Varying a minibinder against the Argonaute 7 PAZ domain

The target is the PAZ domain of Arabidopsis thaliana Argonaute 7: EFLTDLPRNKGRELSLEEKREVEKALKNIRVFVCHRETVQRYRVYGLTEEITENIWFPDREGKYLRLMSYFKDHYGYEIQFKNLPCLQISRARPCYLPMELCMICE

The starting design is an 85-residue minibinder: SVTRRQLVRMTINEIEWAKDILRQARRNGDPPYFIRSLERILRRFRRILRQARRGASKQVIADYYATVDALDTVHYVIIYLEEPP

Predicted structure:
């Protein structure tokens, strides 16, 4: 099931209350993604503070890349729910997935 | 505080998660160093499970969280080895 099926507000930010409720529902849930050939499972630790449009993350060499630019350049994918937070998939490291690409594992 | 029963369940869940990661790493042909690291972590969780069944001492709880952190670190490195998400 795609996580973005929960909200229908493609261009709307989540309220603080909605964000808290979504984060509570997803904590420790396992997800997988549709944009890669390798099926990798991830555990959700929370939601990012920033919306997806404003998120930067480090590559292997420590250079920070804009997440939306990375997905467009690397996967040819234009993120549509740019006003949603990303999933945090590491407890302490800056590792994120756009919610719209994640499916809940059974 | 964490009860004995809670710690046992938590540790079982981590064992299943570590097994999933290990299975995927083997299928992807990840370097042997990472396979051995995951195997060591799994052995640590199995030891922790045995200890947790006897009681949720402060030391066993600390070992649990340290091992959870080790698993997350290895998994993060594997993710970036294969490709940033």
């Amino acid at each position: 099931e795609f996580l973005t099926d929960l909200p229908r507000n493609k261009g709307r930010e989540l309220s603080l209350e909605e964000k808290r409720e979504v984060e509570k529902a997803l904590k420790n849930i396992r997800v997988f993604v549709c944009h890669r050939e390798t099926v990798q499972r991830y555990r959700v630790y929370g939601l990012t503070e920033e919306i997806t449009e404003n998120i930067w993350f480090p590559d292997r060499e420590g250079k920070y890349l804009r997440l939306m630019s990375y997905f467009k350049d690397h996967y040819g994918y234009e993120i549509q729910f740019k006003n949603l937070p990303c999933l945090q998939i590491s407890r302490a490291r800056p590792c994120y997935l756009p919610m719209e690409l994640c499916m809940i594992c059974e | 505080s964490v009860t004995r029963r809670q710690l046992v369940r938590m540790t079982i869940n981590e064992i299943e998660w570590a097994k999933d990661i290990l299975r995927q790493a083997r299928r992807n042909g990840d370097p042997p160093y990472f396979i051995r690291s995951l195997e060591r972590i799994l052995r640590r969780f199995r030891r922790i499970l045995r200890q947790a069944r006897r009681g949720a001492s402060k030391q066993v709880i600390a070992d649990y969280y340290a091992t959870v952190d080790a698993l997350d670190t290895v998994h993060y490195v594997i993710i970036y080895l294969e490709e940033p998400p």

All structures here are predicted, and every change in binding is a computer model's judgment of them, not a measurement.

What happens when the binder takes p.Trp17Phe and p.Pro84Gly? Trp17, on helix 1, lies against target Arg30, Arg41, Tyr42 and Arg43, while the backbone of tail residue Pro84 hydrogen-bonds to target Tyr70 and Tyr75. Computed binding probably goes down, so the start remains the working design. Phe17 keeps the same partners, but the Gly84 backbone switches to target Arg36. Neither replacement can be blamed alone.

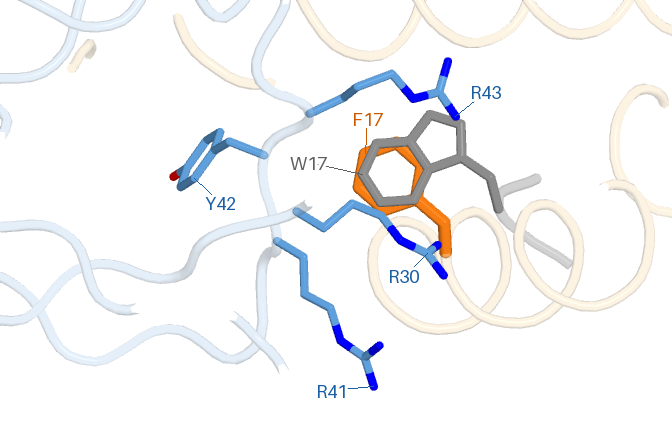
The p.Trp17Phe site, old side chain gray and new orange, with target Arg30, Arg41, Tyr42 and Arg43 in blue. Each close-up shows one of several predicted models, with close polar atoms joined by dashes; the description keeps to bonds found in a majority of the models.

How do p.Val8Ile and p.Asn28Leu fare on helix 1? Val8 has no lasting target contact, and Asn28 rests on target Thr38. The pair ranks lower. The complex cannot be modelled reliably, so contacts offer no explanation.

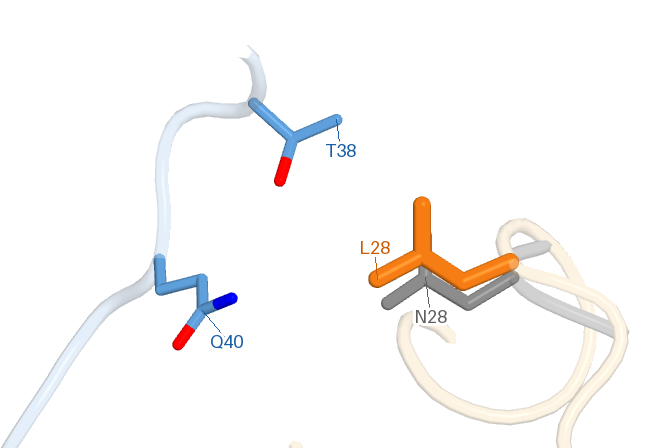
Binder p.Asn28Leu beside target Thr38 and Gln40.

What if p.Trp17Phe comes with p.Pro84Phe? This round again alters the ring on the target's strands and the proline bonded to its tyrosines. The variant is probably a poorer predicted binder. Phe84 meets target Tyr70, but Phe17 retains only Tyr42 and Arg43, and binder Asp20 loses its salt bridge to target Arg41. A looser helix 1 may be the cost.

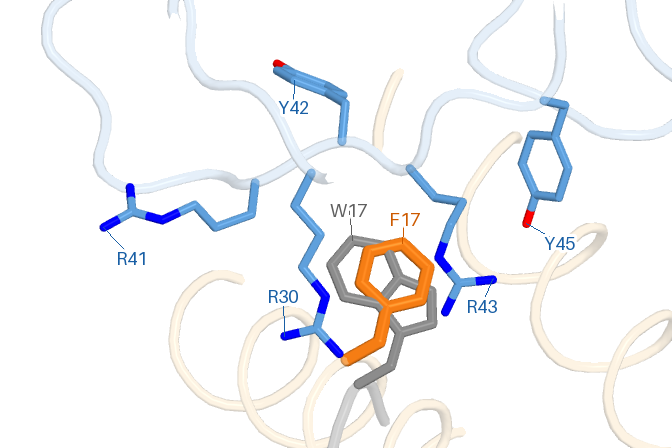
Binder p.Trp17Phe among target Arg30, Arg41, Tyr42, Arg43 and Tyr45.

What comes of p.Trp17Val with p.Gln24Tyr? Trp17 covers the strand surface around target Tyr42, whereas Gln24 only grazes target Val39 and Gln40. Computed binding drops sharply. No trustworthy pose emerges, though valine may be too small to cover a surface suited to a ring.

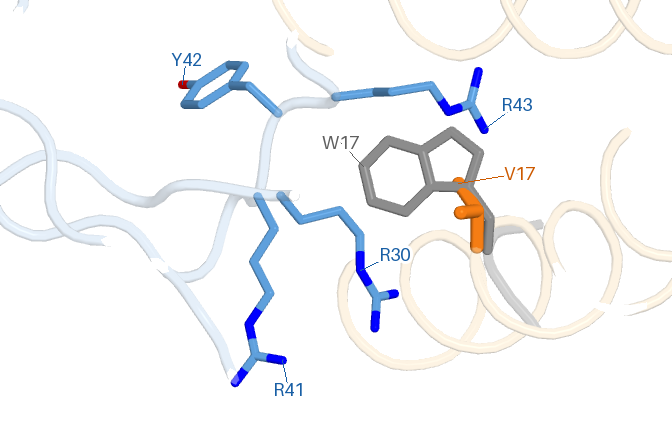
Binder p.Trp17Val facing target Arg30, Arg41, Tyr42 and Arg43.

Where do p.Asp72Glu and p.Pro85Ala lead? Asp72, on helix 3, hydrogen-bonds to target Tyr45 and Ser90. Pro85 nestles against target Ile89, Cys95 and Leu97, its backbone bonded to His35. The pair is predicted to impair binding. The binder's placement is uncertain, so an overlong acid or lost nonpolar packing are only guesses.

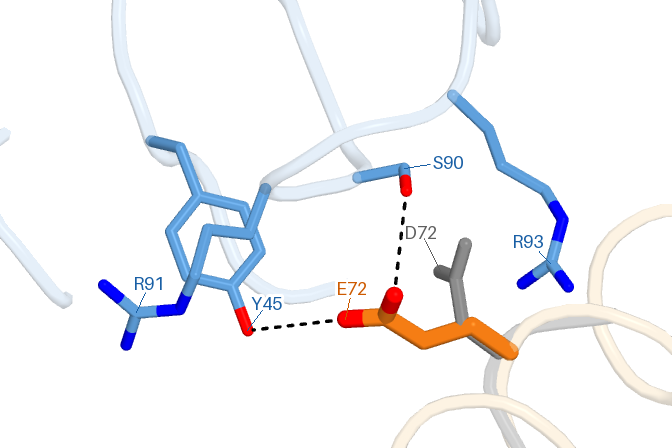
Binder p.Asp72Glu near target Tyr45, Ser90 and Arg91, with the old binder laid onto the new pose.

How about p.Glu14Asp, p.Ile79Tyr and p.Glu83Thr together? Glu14 pairs with target Arg43, and Ile79 leans on target Tyr42. Glu83 forms a salt bridge with target Arg36 and hydrogen-bonds to His74 and Tyr75. This round probably ranks lower, with no dependable structure to show why.

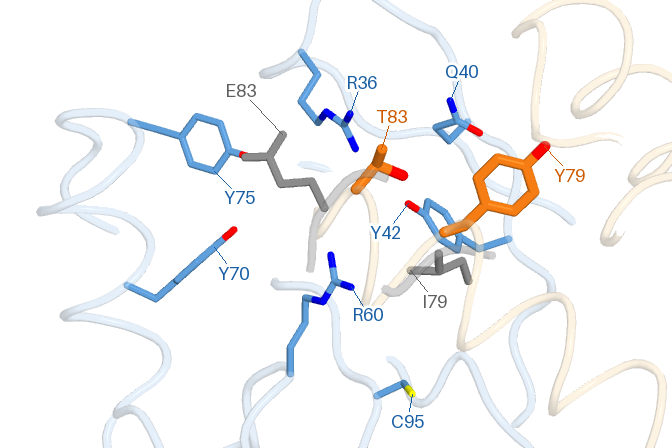
Binder p.Glu83Thr and p.Ile79Tyr with target Arg36, Tyr42 and Tyr75.

What do p.Glu83Gly and p.Pro84Gly do to the tail? Between them, the old residues engage target Arg36, Tyr70, His74 and Tyr75. Computed binding goes up greatly, and this becomes the working design. The Gly83 backbone bonds to target Tyr70 and that of Gly84 to Arg36, while binder Val68 and Asp72 settle against target Arg91. Glycine allows backbone angles that other residues resist, so the pair may let the tail attach without straining helix 3.

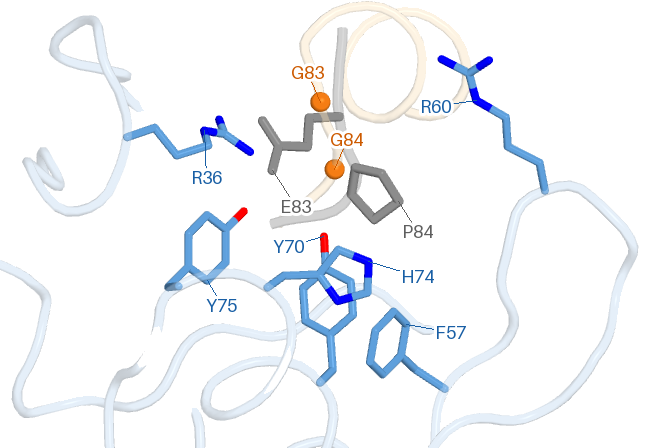
Binder p.Glu83Gly and p.Pro84Gly amid target Arg36, Tyr70, His74 and Tyr75.

How does this design respond to p.Trp17Tyr and p.Asp69Phe? Trp17 now touches target Arg30, Tyr42 and Arg43, and Asp69 on helix 3 has no steady partner. The variant ranks lower. Tyr17 hydrogen-bonds to the target's Arg43 backbone but leaves Tyr42, and Phe69 merely brushes target Ala92. Lost ring packing could matter, as could removing an acid near an arginine-rich surface.

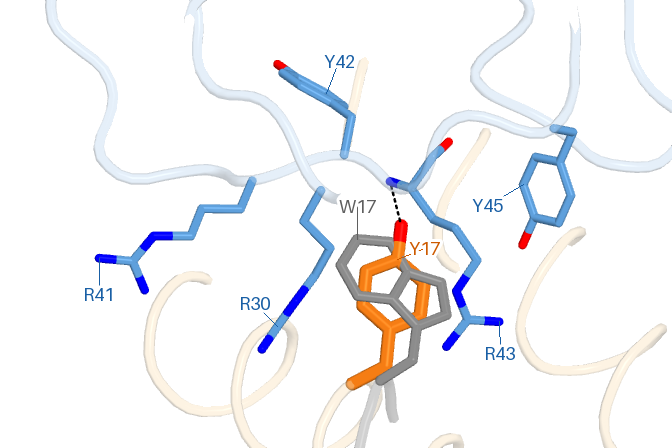
Binder p.Trp17Tyr alongside target Arg30, Tyr42 and Arg43.

What follows from p.Tyr65Trp and p.Tyr80Ser on helix 3? Tyr65 skims target Arg91, while Tyr80 bonds to the target's Pro58 backbone and lies against Asp59 and Arg60. The replacements are predicted to improve binding, and both are kept. Trp65 still only skims, and Ser80 retains the backbone bond to target Arg60. The benefit may be indirect, since binder Glu82 gains a salt bridge to target Arg36, and binder Tyr76 and Pro85 reach target Pro94 and Leu97 respectively.

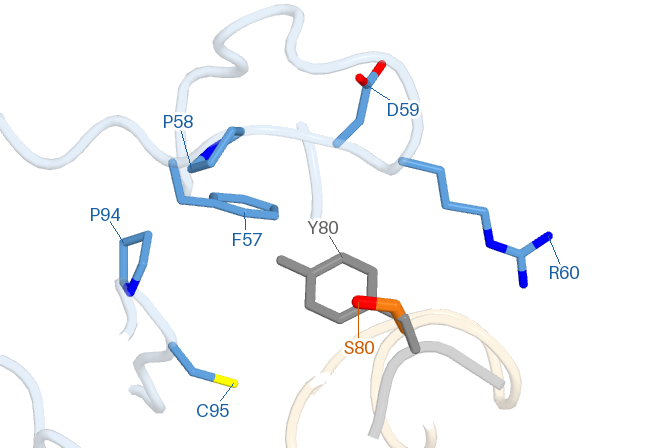
Binder p.Tyr80Ser next to target Pro58, Asp59, Arg60 and Pro94.

What if p.Trp17Phe accompanies the reversal p.Ser80Tyr? Trp17 still sits on target Arg30, Tyr42 and Arg43, and Ser80 holds target Arg60 through its backbone. The result is a far poorer predicted binder. Tyr80 regains target Pro58, but Phe17 keeps only Arg43, and binder Asp20 and Gln24 lose their bonds to target Arg41. That thinner grip by helix 1 plausibly contributes.

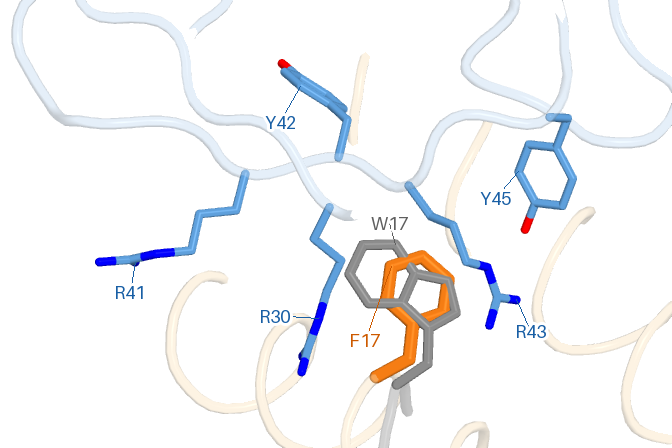
Binder p.Trp17Phe shown with target Arg30, Arg41, Tyr42 and Arg43.

And if p.Trp17Phe comes with p.Asn13Gly and p.Gln24Asn? On either side of Trp17 and its strand contacts, Asn13 grazes target Arg30 and Arg43, and Gln24 lies on target Arg41, bonding to its backbone. This combination ranks higher and becomes the working design. Phe17 spans target Arg30, Arg41, Tyr42 and Arg43, Asn24 bonds to target Thr38 and the Val39 backbone, and binder Glu14 and Asp72 gain salt bridges. Smaller neighbours may help phenylalanine seat well, which would fit its poorer showing in other company.

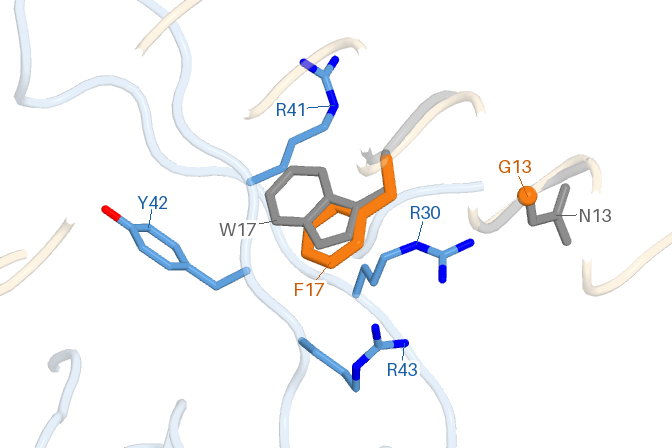
Binder p.Trp17Phe and p.Asn13Gly by target Arg30, Arg41, Tyr42 and Arg43, with the old binder overlaid on the new pose.

What is the effect of p.Asn28Leu, p.Asp72Ser and p.His75Met? Asn28 hardly reaches target Arg36, Asp72 pairs with target Arg43 and bonds to Tyr45, and His75 rests on target Tyr42. Computed binding falls steeply. Leu28 finds no stable partner and Met75 stays on Tyr42, while Ser72 touches target Tyr45 and Ser90 but carries no charge. Binder Asp20 also loses target Arg41, so missing salt bridges are a likely cause.

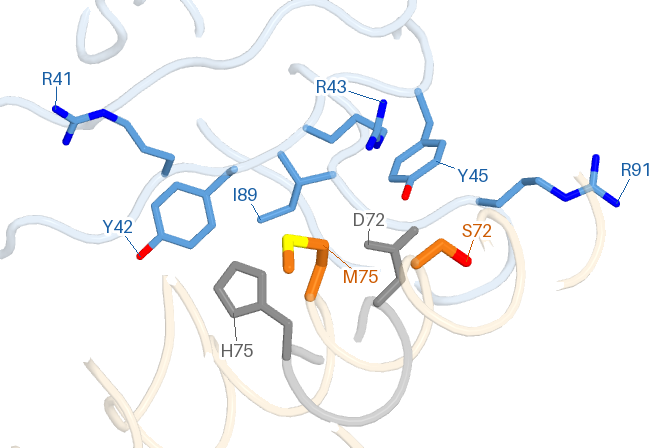
Binder p.Asp72Ser and p.His75Met with target Tyr42, Arg43 and Tyr45.

How do the added acids of p.Gln6Glu and p.Tyr76Glu fare? Gln6 on helix 1 makes no regular contact, while Tyr76 on helix 3 presses against target Arg93 and Cys95. They are predicted to diminish binding. Glu6 stays unengaged, and Glu76 turns to form a salt bridge with target Arg91. That apparently fails to repay the lost packing at target Cys95, which binder Ile79 also leaves.

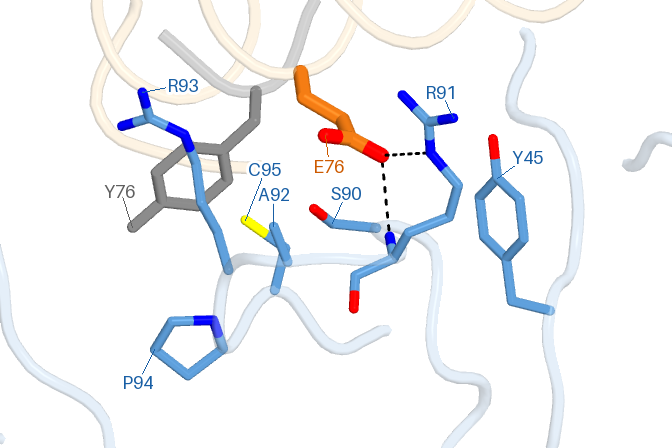
Binder p.Tyr76Glu near target Arg91, Arg93 and Cys95.

What about p.His75Met with p.Gly83Trp? His75 contacts target Tyr42, and Gly83 now only brushes target Phe57 and Tyr70. This round ranks far lower. Met75 touches target Gln40 and Tyr42, and Trp83 lodges among target Val33, His35, Tyr77 and Leu101. However, the binder shifts and its Phe17 leaves Tyr42, suggesting that the bulky ring fits at the expense of helix 1.

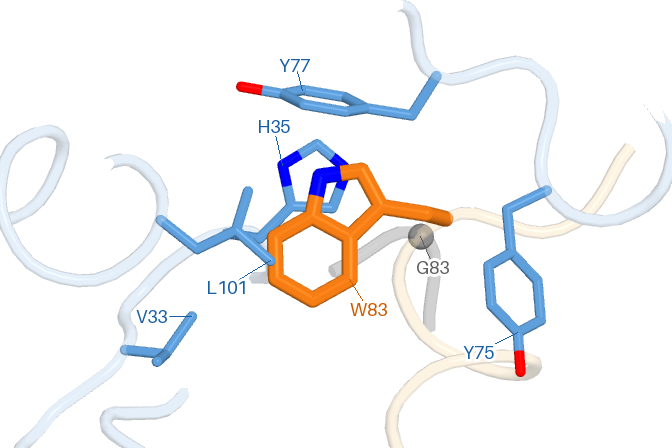
Binder p.Gly83Trp among target Val33, His35, Tyr77 and Leu101, with the old binder superimposed on the new pose.

The best design overall carries p.Asn13Gly, p.Trp17Phe, p.Gln24Asn, p.Tyr65Trp, p.Tyr80Ser, p.Glu83Gly and p.Pro84Gly. It ranks far above the start and has a confidently predicted interface: SVTRRQLVRMTIGEIEFAKDILRNARRNGDPPYFIRSLERILRRFRRILRQARRGASKQVIADYWATVDALDTVHYVIISLEGGP

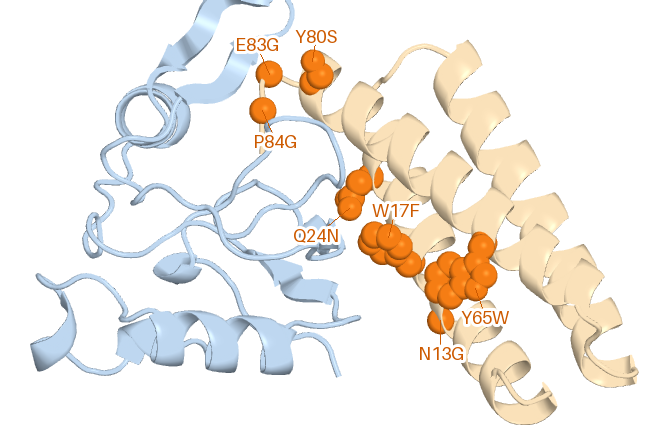
The whole final complex, target pale blue and binder pale orange, with side chains that differ from the start as orange spheres.

For this target, the predictions favor ring packing surrounded by acids. On helix 1, that means an aromatic residue at 17 across target Arg30, Arg41, Tyr42 and Arg43, with phenylalanine coming out ahead only alongside Gly13 and the hydrogen-bonding Asn24. Binder Glu14, Asp20, Asp69, Asp72 and Glu82 pair with the target's arginines. On helix 3, His75, Tyr76 and Ile79 supply rings and nonpolar bulk over target Tyr42, Arg93 and Cys95.

The favored design ends with a small residue at 80, glycines at both 83 and 84, and Pro85 against target Leu97, using backbone bonds to hold target Arg60, Tyr70 and Tyr75. Because replacements come in groups, individual verdicts are tentative, but the predictions discourage valine or tyrosine at 17, replacing Asp72 or His75, an acid at 76, and bulky rings at 83 or 84.